Student: The target is a bacterial DRTGG domain-containing protein, with the sequence: MKIKEIAELVEGEIVGAPCDDSYEVVKAFSSDLMSDVLRFSMDETVLITGLCNNQTMRTAEMADLRVVLIGRDKQPDEEMLELAEDSDITIIKSKYSIFKLSGILYDAGIKPLY

The starting antibody Fv, numbered sequentially along its heavy (H:) and light (L:) chains, is: VH: QVQLQESGPGLVKPSETLSLTCTVSGGSISIRYRISGWIRQPPGKGLEWIGSIWSDRDTYYNPSLKSRVTISVDTSKNQFSLKMNSMTAADTAVYYCARRVRYFEKSGGGLRLRYNYYWGQGTLVTVSS VL: QSALTQPPSVSGAPGQRVAISCTGSSANSGDVEYVHWYQQLPRTAPKLLIYGNNRRASGVPDRFSGSQSGTSASLVITGLQPEDEADYFCQSLHAEDFALVFGTGTKVTVL

Folding the sequences together gives this model.
């Protein structure tokens, strides 16, 4: 699934780094626990989280993430957006809860990380 | 290829301040970085992280050193620096600068994001009267 | 911050498998949740082998592998070669404050 297709499904807005039209998302992982994010290989994975701060982007960069889906109507501030752009991380922000975001992507055929 | 080079004094007197600079050179236009840092190694001993600075200038320090360490960056010169106050004989070590570098590399049918940590060659700093 | 514990040395014959453990100073899993491995030849700077628990750095042979489970991380070298004789260090990152902690180091000897 392309990044733009995910954004449409979740009624989200793309911010941060420019969207990579060639990148395919196959898996998703939902967590507000950043240590869990670092434990797993995030290849072809979107992180779904309610955390919206600079530490979220630093963790995502360390985990080699390309796409982060931030729920609960959280707005990244200017510093967070700069970190995302510099790390080549695309952010999709959505008003939906983490459970609803996970359900939408699961129903659309995105697989769980585990 | 990205290269890092430490510069500064090799000898520091007790109680004085160490000042080191790391100059970053080389690499392609597609190379990016987020994290720069300093690590030290006493002769014949293991490695000790001193601190790191992110490209947004936020800094993280080893708690045991935090009270006397400052890391800064000069983006116009592609340099970052270490200042360490109140040097003692226990601070005698090889000091390394390091940088996490990200780049896109052609692999298979597309571009892949790759990482490396590039280290300087190290500079011995001796604290002696 | 306490160093991560590694065995002081391990040895193996050429072609053999060696494993190096890296454990935290406490039972908390956070000590070893994001681990890098470095090779250091004599009088040289460390070289990254493995980052993020199990990802090989560019140019690292596939006989080097990393893993993390519970309170420990492991570096495995299969098909041991004479050039693998070096010091090996693990390094963890604490996700809460991005603090870095190095392991005590392991000398690998090729018999």
């Amino acid at each position: 699934m392309k990044i733009k297709e995910i954004a449409e499904l979740v009624e989200g807005e793309i911010v941060g780094a420019p969207c990579d039209d060639s990148y395919e998302v196959v898996k998703a992982f939902s967590s507000d626990l950043m240590s869990d994010v670092l434990r797993f290989s995030m290849d072809e994975t979107v992180l779904i989280t309610g955390l919206c701060n600079n530490q979220t982007m630093r963790t995502a960069e360390m985990a080699d993430l390309r796409v982060v889906l931030i729920g609960r109507d959280k707005q990244p501030d200017e510093e967070m957006l700069e970190l995302a752009e510099d790390s080549d991380i695309t952010i999709i922000k959505s008003k939906y809860s983490i459970f609803k975001l996970s359900g939408i992507l699961y129903d659309a055929g995105i697989k769980p990380l585990y | 290829q990205v290269q890092l080079q430490e510069s500064g004094p090799g000898l520091v007197k007790p109680s004085e301040t160490l000042s080191l600079t790391c100059t970053v050179s080389g690499g392609s236009i597609s190379i990016r970085y987020r994290i720069s840092g300093w690590i030290r190694q006493p002769p014949g001993k293991g490695l000790e992280w001193i601190g790191s600075i992110w490209s947004d200038r936020d800094t993280y320090y080893n708690p045991s050193l935090k009270s006397r360490v400052t890391i800064s960056v000069d983006t116009s010169k592609n340099q970052f620096s270490l200042k360490m106050n109140s040097m003692t004989a226990a601070d005698t070590a090889v000091y390394y600068c390091a940088r996490r570098v990200r780049y896109f590399e052609k692999s298979g049918g597309g571009l892949r994001l790759r990482y490396n940590y590039y280290w300087g060659q190290g500079t011995l700093v001796t604290v002696s009267s | 911050q306490s160093a991560l514990t590694q065995p002081p040395s391990v040895s193996g014959a050429p072609g053999q498998r060696v494993a190096i453990s890296c454990t935290g100073s406490s039972a908390n899993s956070g000590d070893v949740e994001y681990v890098h491995w470095y090779q250091q030849l004599p009088r040289t700077a460390p070289k990254l082998l493995i980052y993020g628990n199990n990802r090989r750095a560019s140019g690292v042979p596939d006989r080097f592998s990393g893993s993390q489970s519970g309170t420990s991380a492991s570096l495995v070298i299969t098909g041991l070669q004479p050039e693998d004789e070096a010091d090996y260090f693990c390094q963890s990152l604490h996700a809460e404050d991005f603090a870095l902690v190095f392991g005590t180091g392991t000398k690998v000897t090729v018999l």

Tutor: All structures and binding effects here are computed estimates that no experiment has tested.

Student: What does H:R34P + H:Y60W + H:R100P do? H:Arg34 has no steady contact, H:Tyr60 rests against target Arg58, and H:Arg100 touches target Met62 and forms salt bridges with Glu61 and Asp64.

Tutor: It gives a predicted loss, with no reliable pose. Proline removes the charge facing that acidic pair and restricts the backbone, but any of the three swaps could be responsible.

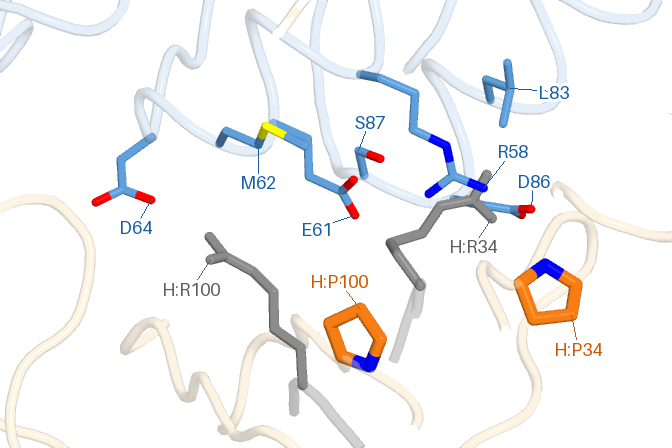
H:R100P and H:R34P near target Glu61, Met62 and Asp64, with old side chains gray, new ones orange and target residues blue. These views use one predicted model apiece and draw its polar contacts as dashes; the description keeps to bonds found in a majority of the models.

Student: What about H:R34K + H:D56Y + H:Y115F? H:Arg34 has no regular partner, H:Asp56 pairs with target Arg58 and touches Leu83, and H:Tyr115 hydrogen-bonds to target Glu61 and Asp64.

Tutor: This mutant is less likely to bind, by the model, and its placement is uncertain. Losing a carboxylate and a hydroxyl may leave charged target groups without partners.

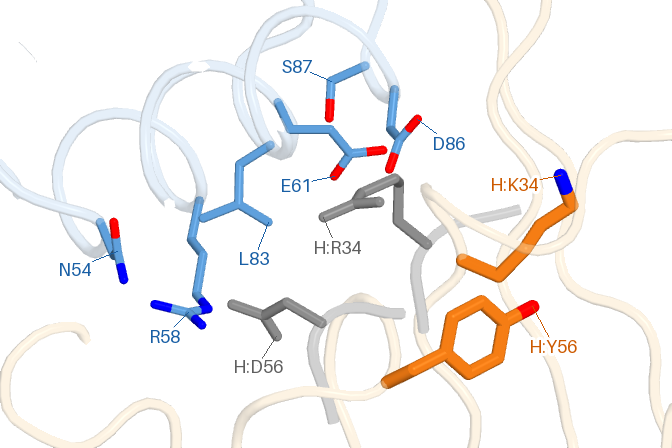
H:D56Y and H:R34K laid onto the parent pose, near target Arg58, Glu61 and Leu83.

Student: And L:Y34N alone? In CDR-L1, the tyrosine lies against target Leu38 and Met62 and hydrogen-bonds to the Met62 backbone.

Tutor: The predicted effect is positive, so this becomes the parent sequence. L:Asn34 keeps the Leu38 contact and the Met62 hydrogen bond, and adds a backbone-to-backbone bond with Leu38. A smaller polar side chain probably lets the loop settle closer to this helix.

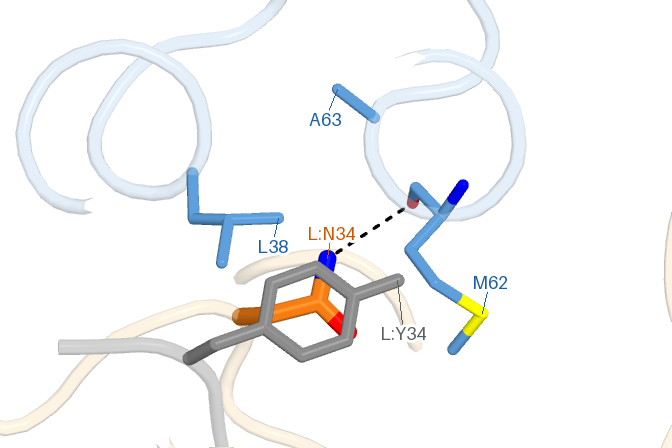
L:Y34N beside target Leu38, Met62 and Ala63.

Student: How does H:I35E + H:R100Q + L:N34Y fare? H:Ile35 and H:Arg100 touch target Met62, H:Arg100 also pairs with Asp64, and L:Asn34 makes those two hydrogen bonds.

Tutor: It is a far poorer predicted binder, with no dependable pose. Besides undoing the asparagine swap, it adds an acid and removes a positive charge near an acidic surface, which plausibly compounds the damage.

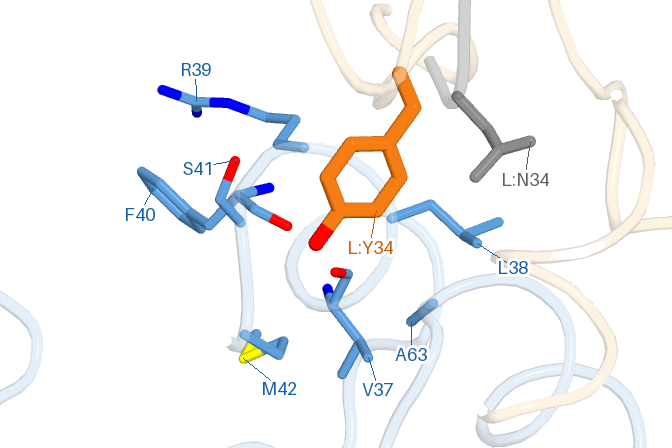
L:N34Y laid onto the parent pose, near target Leu38, Arg39 and Phe40.

Student: Consider H:Y103R + L:R55K. H:Tyr103 has no lasting contact, while L:Arg55 forms salt bridges with target Asp43 and Asp64.

Tutor: That brings a predicted gain, and both swaps carry forward. L:Lys55 keeps both bridges, H:Arg103 grazes target Asp88, and neighboring H:Arg102 shifts toward target Glu61 and Asp64. Extra positive charge may suit this region, though neither swap is tested alone.

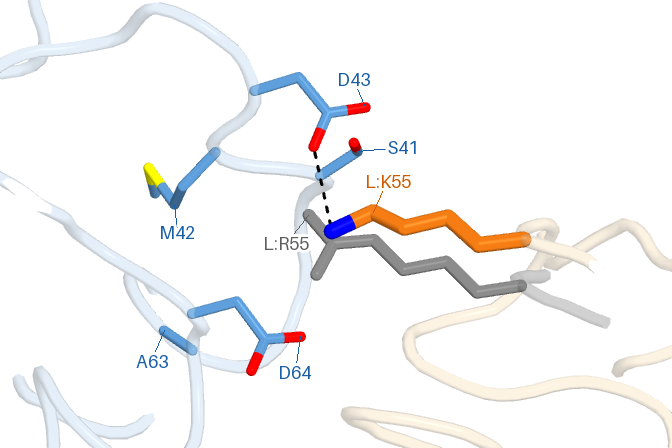
L:R55K near target Ser41, Asp43 and Asp64.

Student: What happens with H:Y33I + H:D56Y + H:R103Q? H:Tyr33 covers target Asp86, Ser87 and Asp88, with a backbone bond to Asp86. H:Asp56 pairs with target Arg58, and H:Arg103 brushes Asp88.

Tutor: The predicted loss is large, and the model cannot place the antibody reliably. Removing the partner of Arg58 is again a suspect, although the other swaps may contribute.

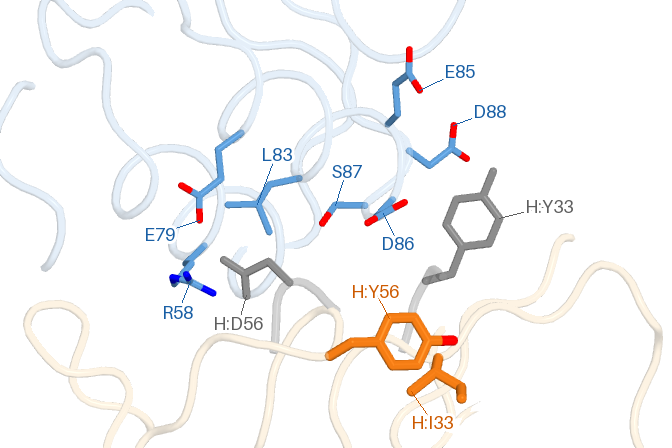
H:D56Y and H:Y33I laid onto the parent pose, near target Arg58, Leu83 and Asp86.

Student: And H:Y33L + H:F104R + L:A95L? H:Tyr33 sits along target Asp86 to Asp88, H:Phe104 against target Tyr23, Leu65, Arg66 and Asp88, and L:Ala95 against target Ser35.

Tutor: By the model, binding is much less likely, and no trustworthy pose emerges. Arginine would replace a well-packed ring with a positive charge near target Arg66, and leucine might crowd Ser35. Both explanations are tentative.

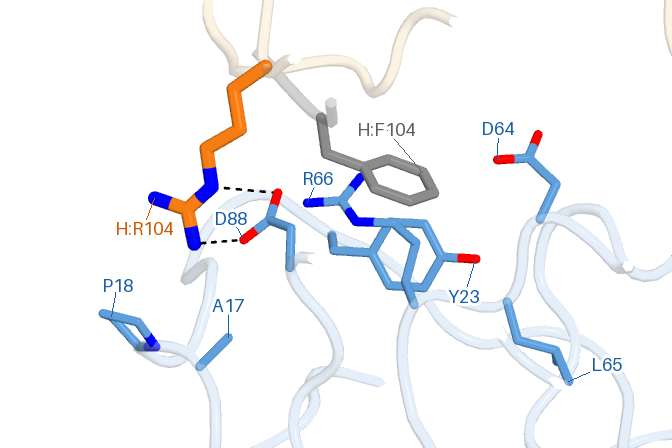
H:F104R near target Tyr23, Leu65, Arg66 and Asp88.

Student: What of H:R32K + H:D58F? H:Arg32 forms a salt bridge with target Asp86, and H:Asp58 forms one with target Arg58.

Tutor: The mutant is a better predicted binder and takes over as the parent sequence. Both bridges go, but H:Lys32 still touches Asp86, and H:Phe58 lies against Arg58. The light chain also adds contacts with target Leu38, Phe40 and Ser41. Arginine often packs well against aromatic rings, so one acid and one ring may serve it better than two acids, though the swaps share the credit.

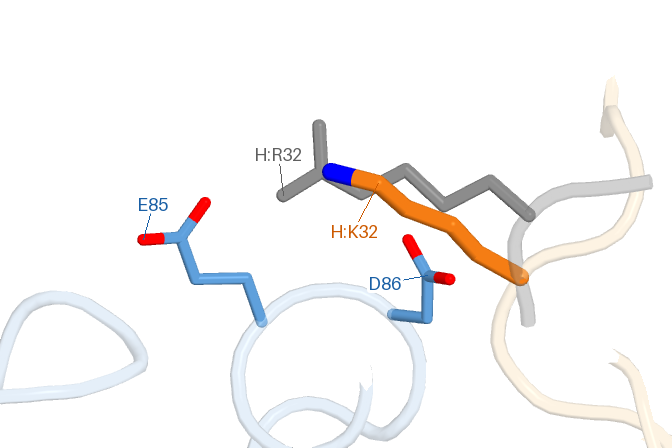
H:R32K beside target Glu85 and Asp86.

Student: Take H:D56F + H:R100H + L:F98H. H:Asp56 pairs with target Arg58, H:Arg100 bonds to the target Glu61 backbone, and L:Phe98 contacts target Leu38, Gln55 and Met62.

Tutor: The predicted effect is strongly negative, with no convincing pose. Arg58 loses its remaining acidic partner, and histidine, being shorter and mostly neutral, may stand in poorly for H:Arg100.

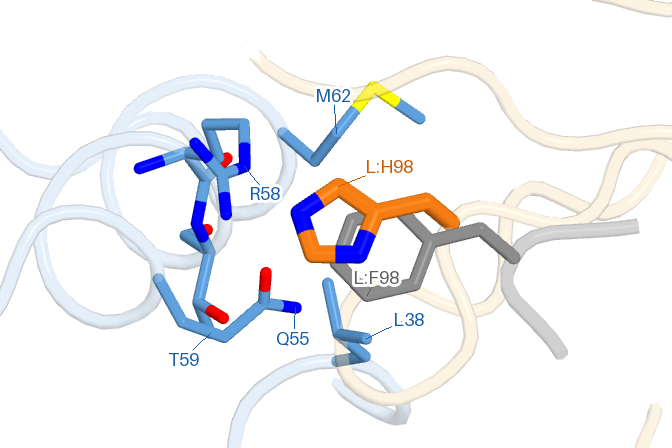
L:F98H laid onto the parent pose, near target Leu38, Gln55 and Met62.

Student: How about H:K32Y + L:F98S? The lysine touches target Asp86, and the phenylalanine spans target Leu38, Gln55 and Met62.

Tutor: Predicted binding is about unchanged, so the parent sequence stays. H:Tyr32 only skims Asp86 and L:Ser98 keeps just Met62, while H:Tyr60 and H:Phe104 pick up contacts. Either these positions are tolerant or the changes offset each other.

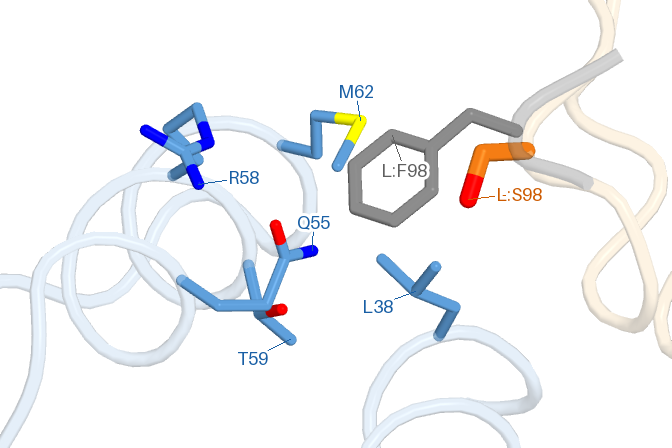
L:F98S near target Leu38, Gln55 and Met62.

Student: What does H:D56I do alone? This CDR-H2 aspartate pairs with target Arg58 and touches Leu83.

Tutor: It causes a large predicted loss and leaves the pose uncertain. Isoleucine might suit Leu83, but it cannot form the salt bridge. This isolates the position and fits the losses in mutants carrying tyrosine or phenylalanine there, suggesting that the carboxylate anchors the interface.

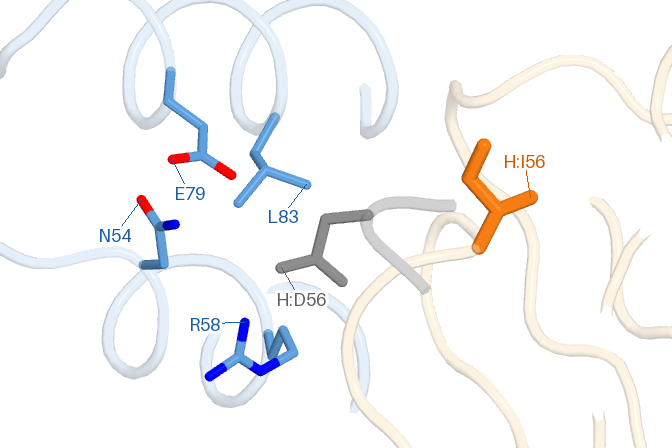
H:D56I laid onto the parent pose, near target Arg58, Glu79 and Leu83.

Student: And H:Y33G + H:W54F + H:R100K? H:Tyr33 covers target Asp86 to Asp88, H:Trp54 contacts target Arg58, Glu61 and Met62, and H:Arg100 bonds to the Glu61 backbone.

Tutor: This one is more likely to bind, by the model, and all three swaps stay. H:Gly33 makes only faint contacts, H:Phe54 retains Arg58 and Met62, and H:Lys100 forms a salt bridge with target Asp64. Smaller residues may ease the fit, but their separate effects are unknown. The tyrosine ring appears dispensable, so its absence alone probably does not explain the earlier isoleucine and leucine mutants.

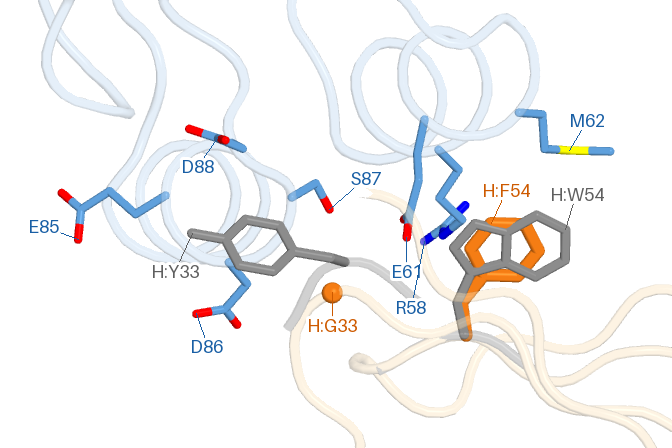
H:W54F and H:Y33G near target Arg58, Met62 and Asp86.

Student: What about H:G110R + L:G30V + L:D31S? H:Gly110 grazes target Ser22, L:Gly30 grazes target Arg39, and L:Asp31 has no stable contact.

Tutor: A predicted gain makes this the new parent sequence. H:Arg110 reaches target Glu24 to form a salt bridge, while L:Val30 has no consistent partner and L:Ser31 just brushes Arg39. The new bridge from CDR-H3 is the most evident explanation, although it is not isolated.

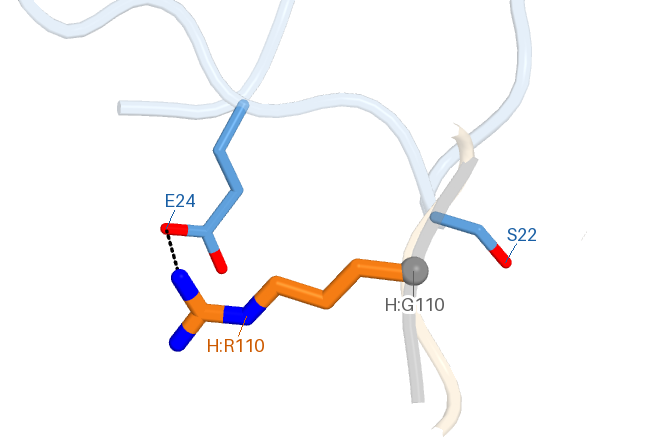
H:G110R beside target Ser22 and Glu24.

Student: Consider H:K100R + H:R102E. H:Lys100 pairs with target Asp64 and bonds to the Met62 backbone. H:Arg102 lies against target Glu61 and bonds to the backbones of Leu65 and Ser87.

Tutor: The result is a much poorer predicted binder. H:Arg100 preserves the lysine's interactions, but H:Glu102 loses the backbone bonds and sits close to the negative Glu61 and Asp64. Repulsion is the likely cause, especially since earlier parent sequences accommodate H:Arg100.

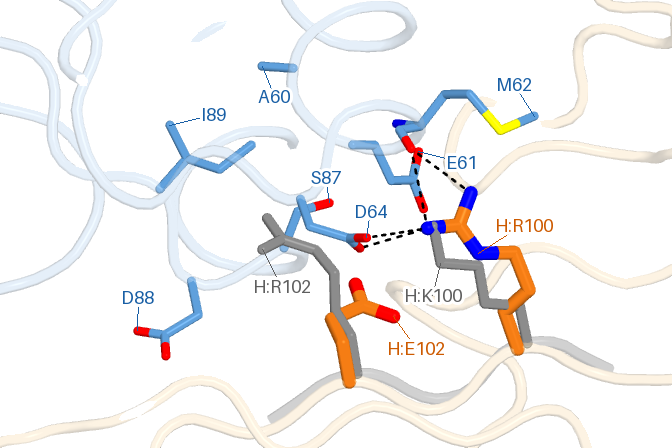
H:R102E and H:K100R near target Glu61, Asp64 and Ser87.

Student: How does H:K100Y + H:R110K + L:F98G fare? H:Lys100 pairs with target Asp64, H:Arg110 pairs with target Glu24, and L:Phe98 contacts target Leu38, Gln55 and Met62.

Tutor: The predicted effect is negative. All three replacements make only glancing contact, both salt bridges disappear, and L:Leu93 loses target Leu38 and Met62. Weaker charge pairing and looser packing may both contribute.

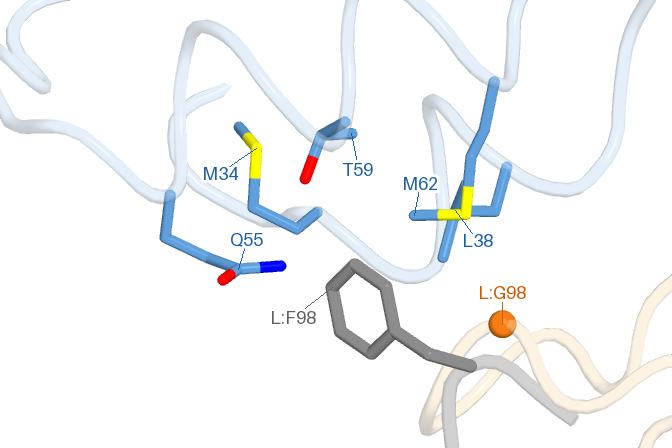
L:F98G near target Leu38, Gln55 and Met62.

Student: And H:K106R + L:F98H? H:Lys106 hydrogen-bonds to target Ser22, and L:Phe98 again spans target Leu38, Gln55 and Met62.

Tutor: The model sees little difference in binding, and the parent sequence stays. H:Arg106 keeps Ser22 and adds a salt bridge with target Asp20. L:His98 keeps Leu38 and Met62 and hydrogen-bonds to target Thr59. These contacts don't explain the flat result, but the tolerance of histidine points toward the heavy-chain swaps in the earlier mutant containing it.

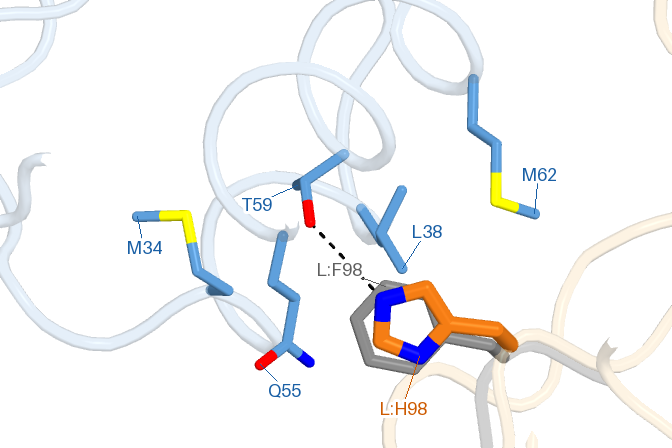
L:F98H near target Leu38, Thr59 and Met62.

Student: Which design is best overall?

Tutor: The parent sequence reached with H:G110R + L:G30V + L:D31S is a far better predicted binder than the start, with a confidently modeled interface. Its sequence is: VH: QVQLQESGPGLVKPSETLSLTCTVSGGSISIKGRISGWIRQPPGKGLEWIGSIFSDRFTYYNPSLKSRVTISVDTSKNQFSLKMNSMTAADTAVYYCARKVRRFEKSGGRLRLRYNYYWGQGTLVTVSS VL: QSALTQPPSVSGAPGQRVAISCTGSSANSVSVENVHWYQQLPRTAPKLLIYGNNKRASGVPDRFSGSQSGTSASLVITGLQPEDEADYFCQSLHAEDFALVFGTGTKVTVL

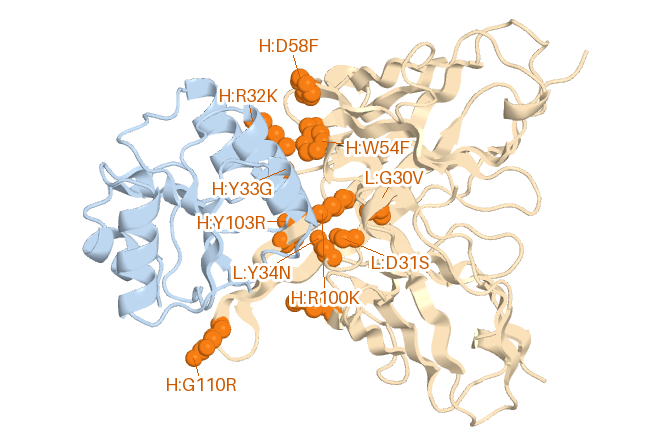
The final complex, with the target pale blue, the binder pale orange and side chains that differ from the start as orange spheres.

Student: So what does this target want from a binder?

Tutor: Around target Arg58, the predictions favor one acid, H:Asp56, accompanied by aromatic rings at H:Phe54, H:Phe58 and H:Tyr60. Across the target's acidic surface they favor positive side chains: H:Lys100 at Asp64, H:Arg102 at Glu61, H:Arg110 at Glu24 and L:Lys55 at Asp43.

Small residues suit the backbone contacts, with L:Asn34 near target Leu38 and Arg39, and H:Gly33 bonding to target Asp86 in the final model. H:Phe104 supplies a ring against target Tyr23 and Arg66. L:Leu93 and L:Phe98 cover target Leu38 and Met62, although the latter position seems to accept serine or histidine.

The predictions argue against hydrophobic replacements for H:Asp56, an acid in place of H:Arg102, and uncharged replacements for H:Lys100. Only the effects of changing H:Asp56 and introducing L:Asn34 are shown by single swaps, so the other preferences are less certain.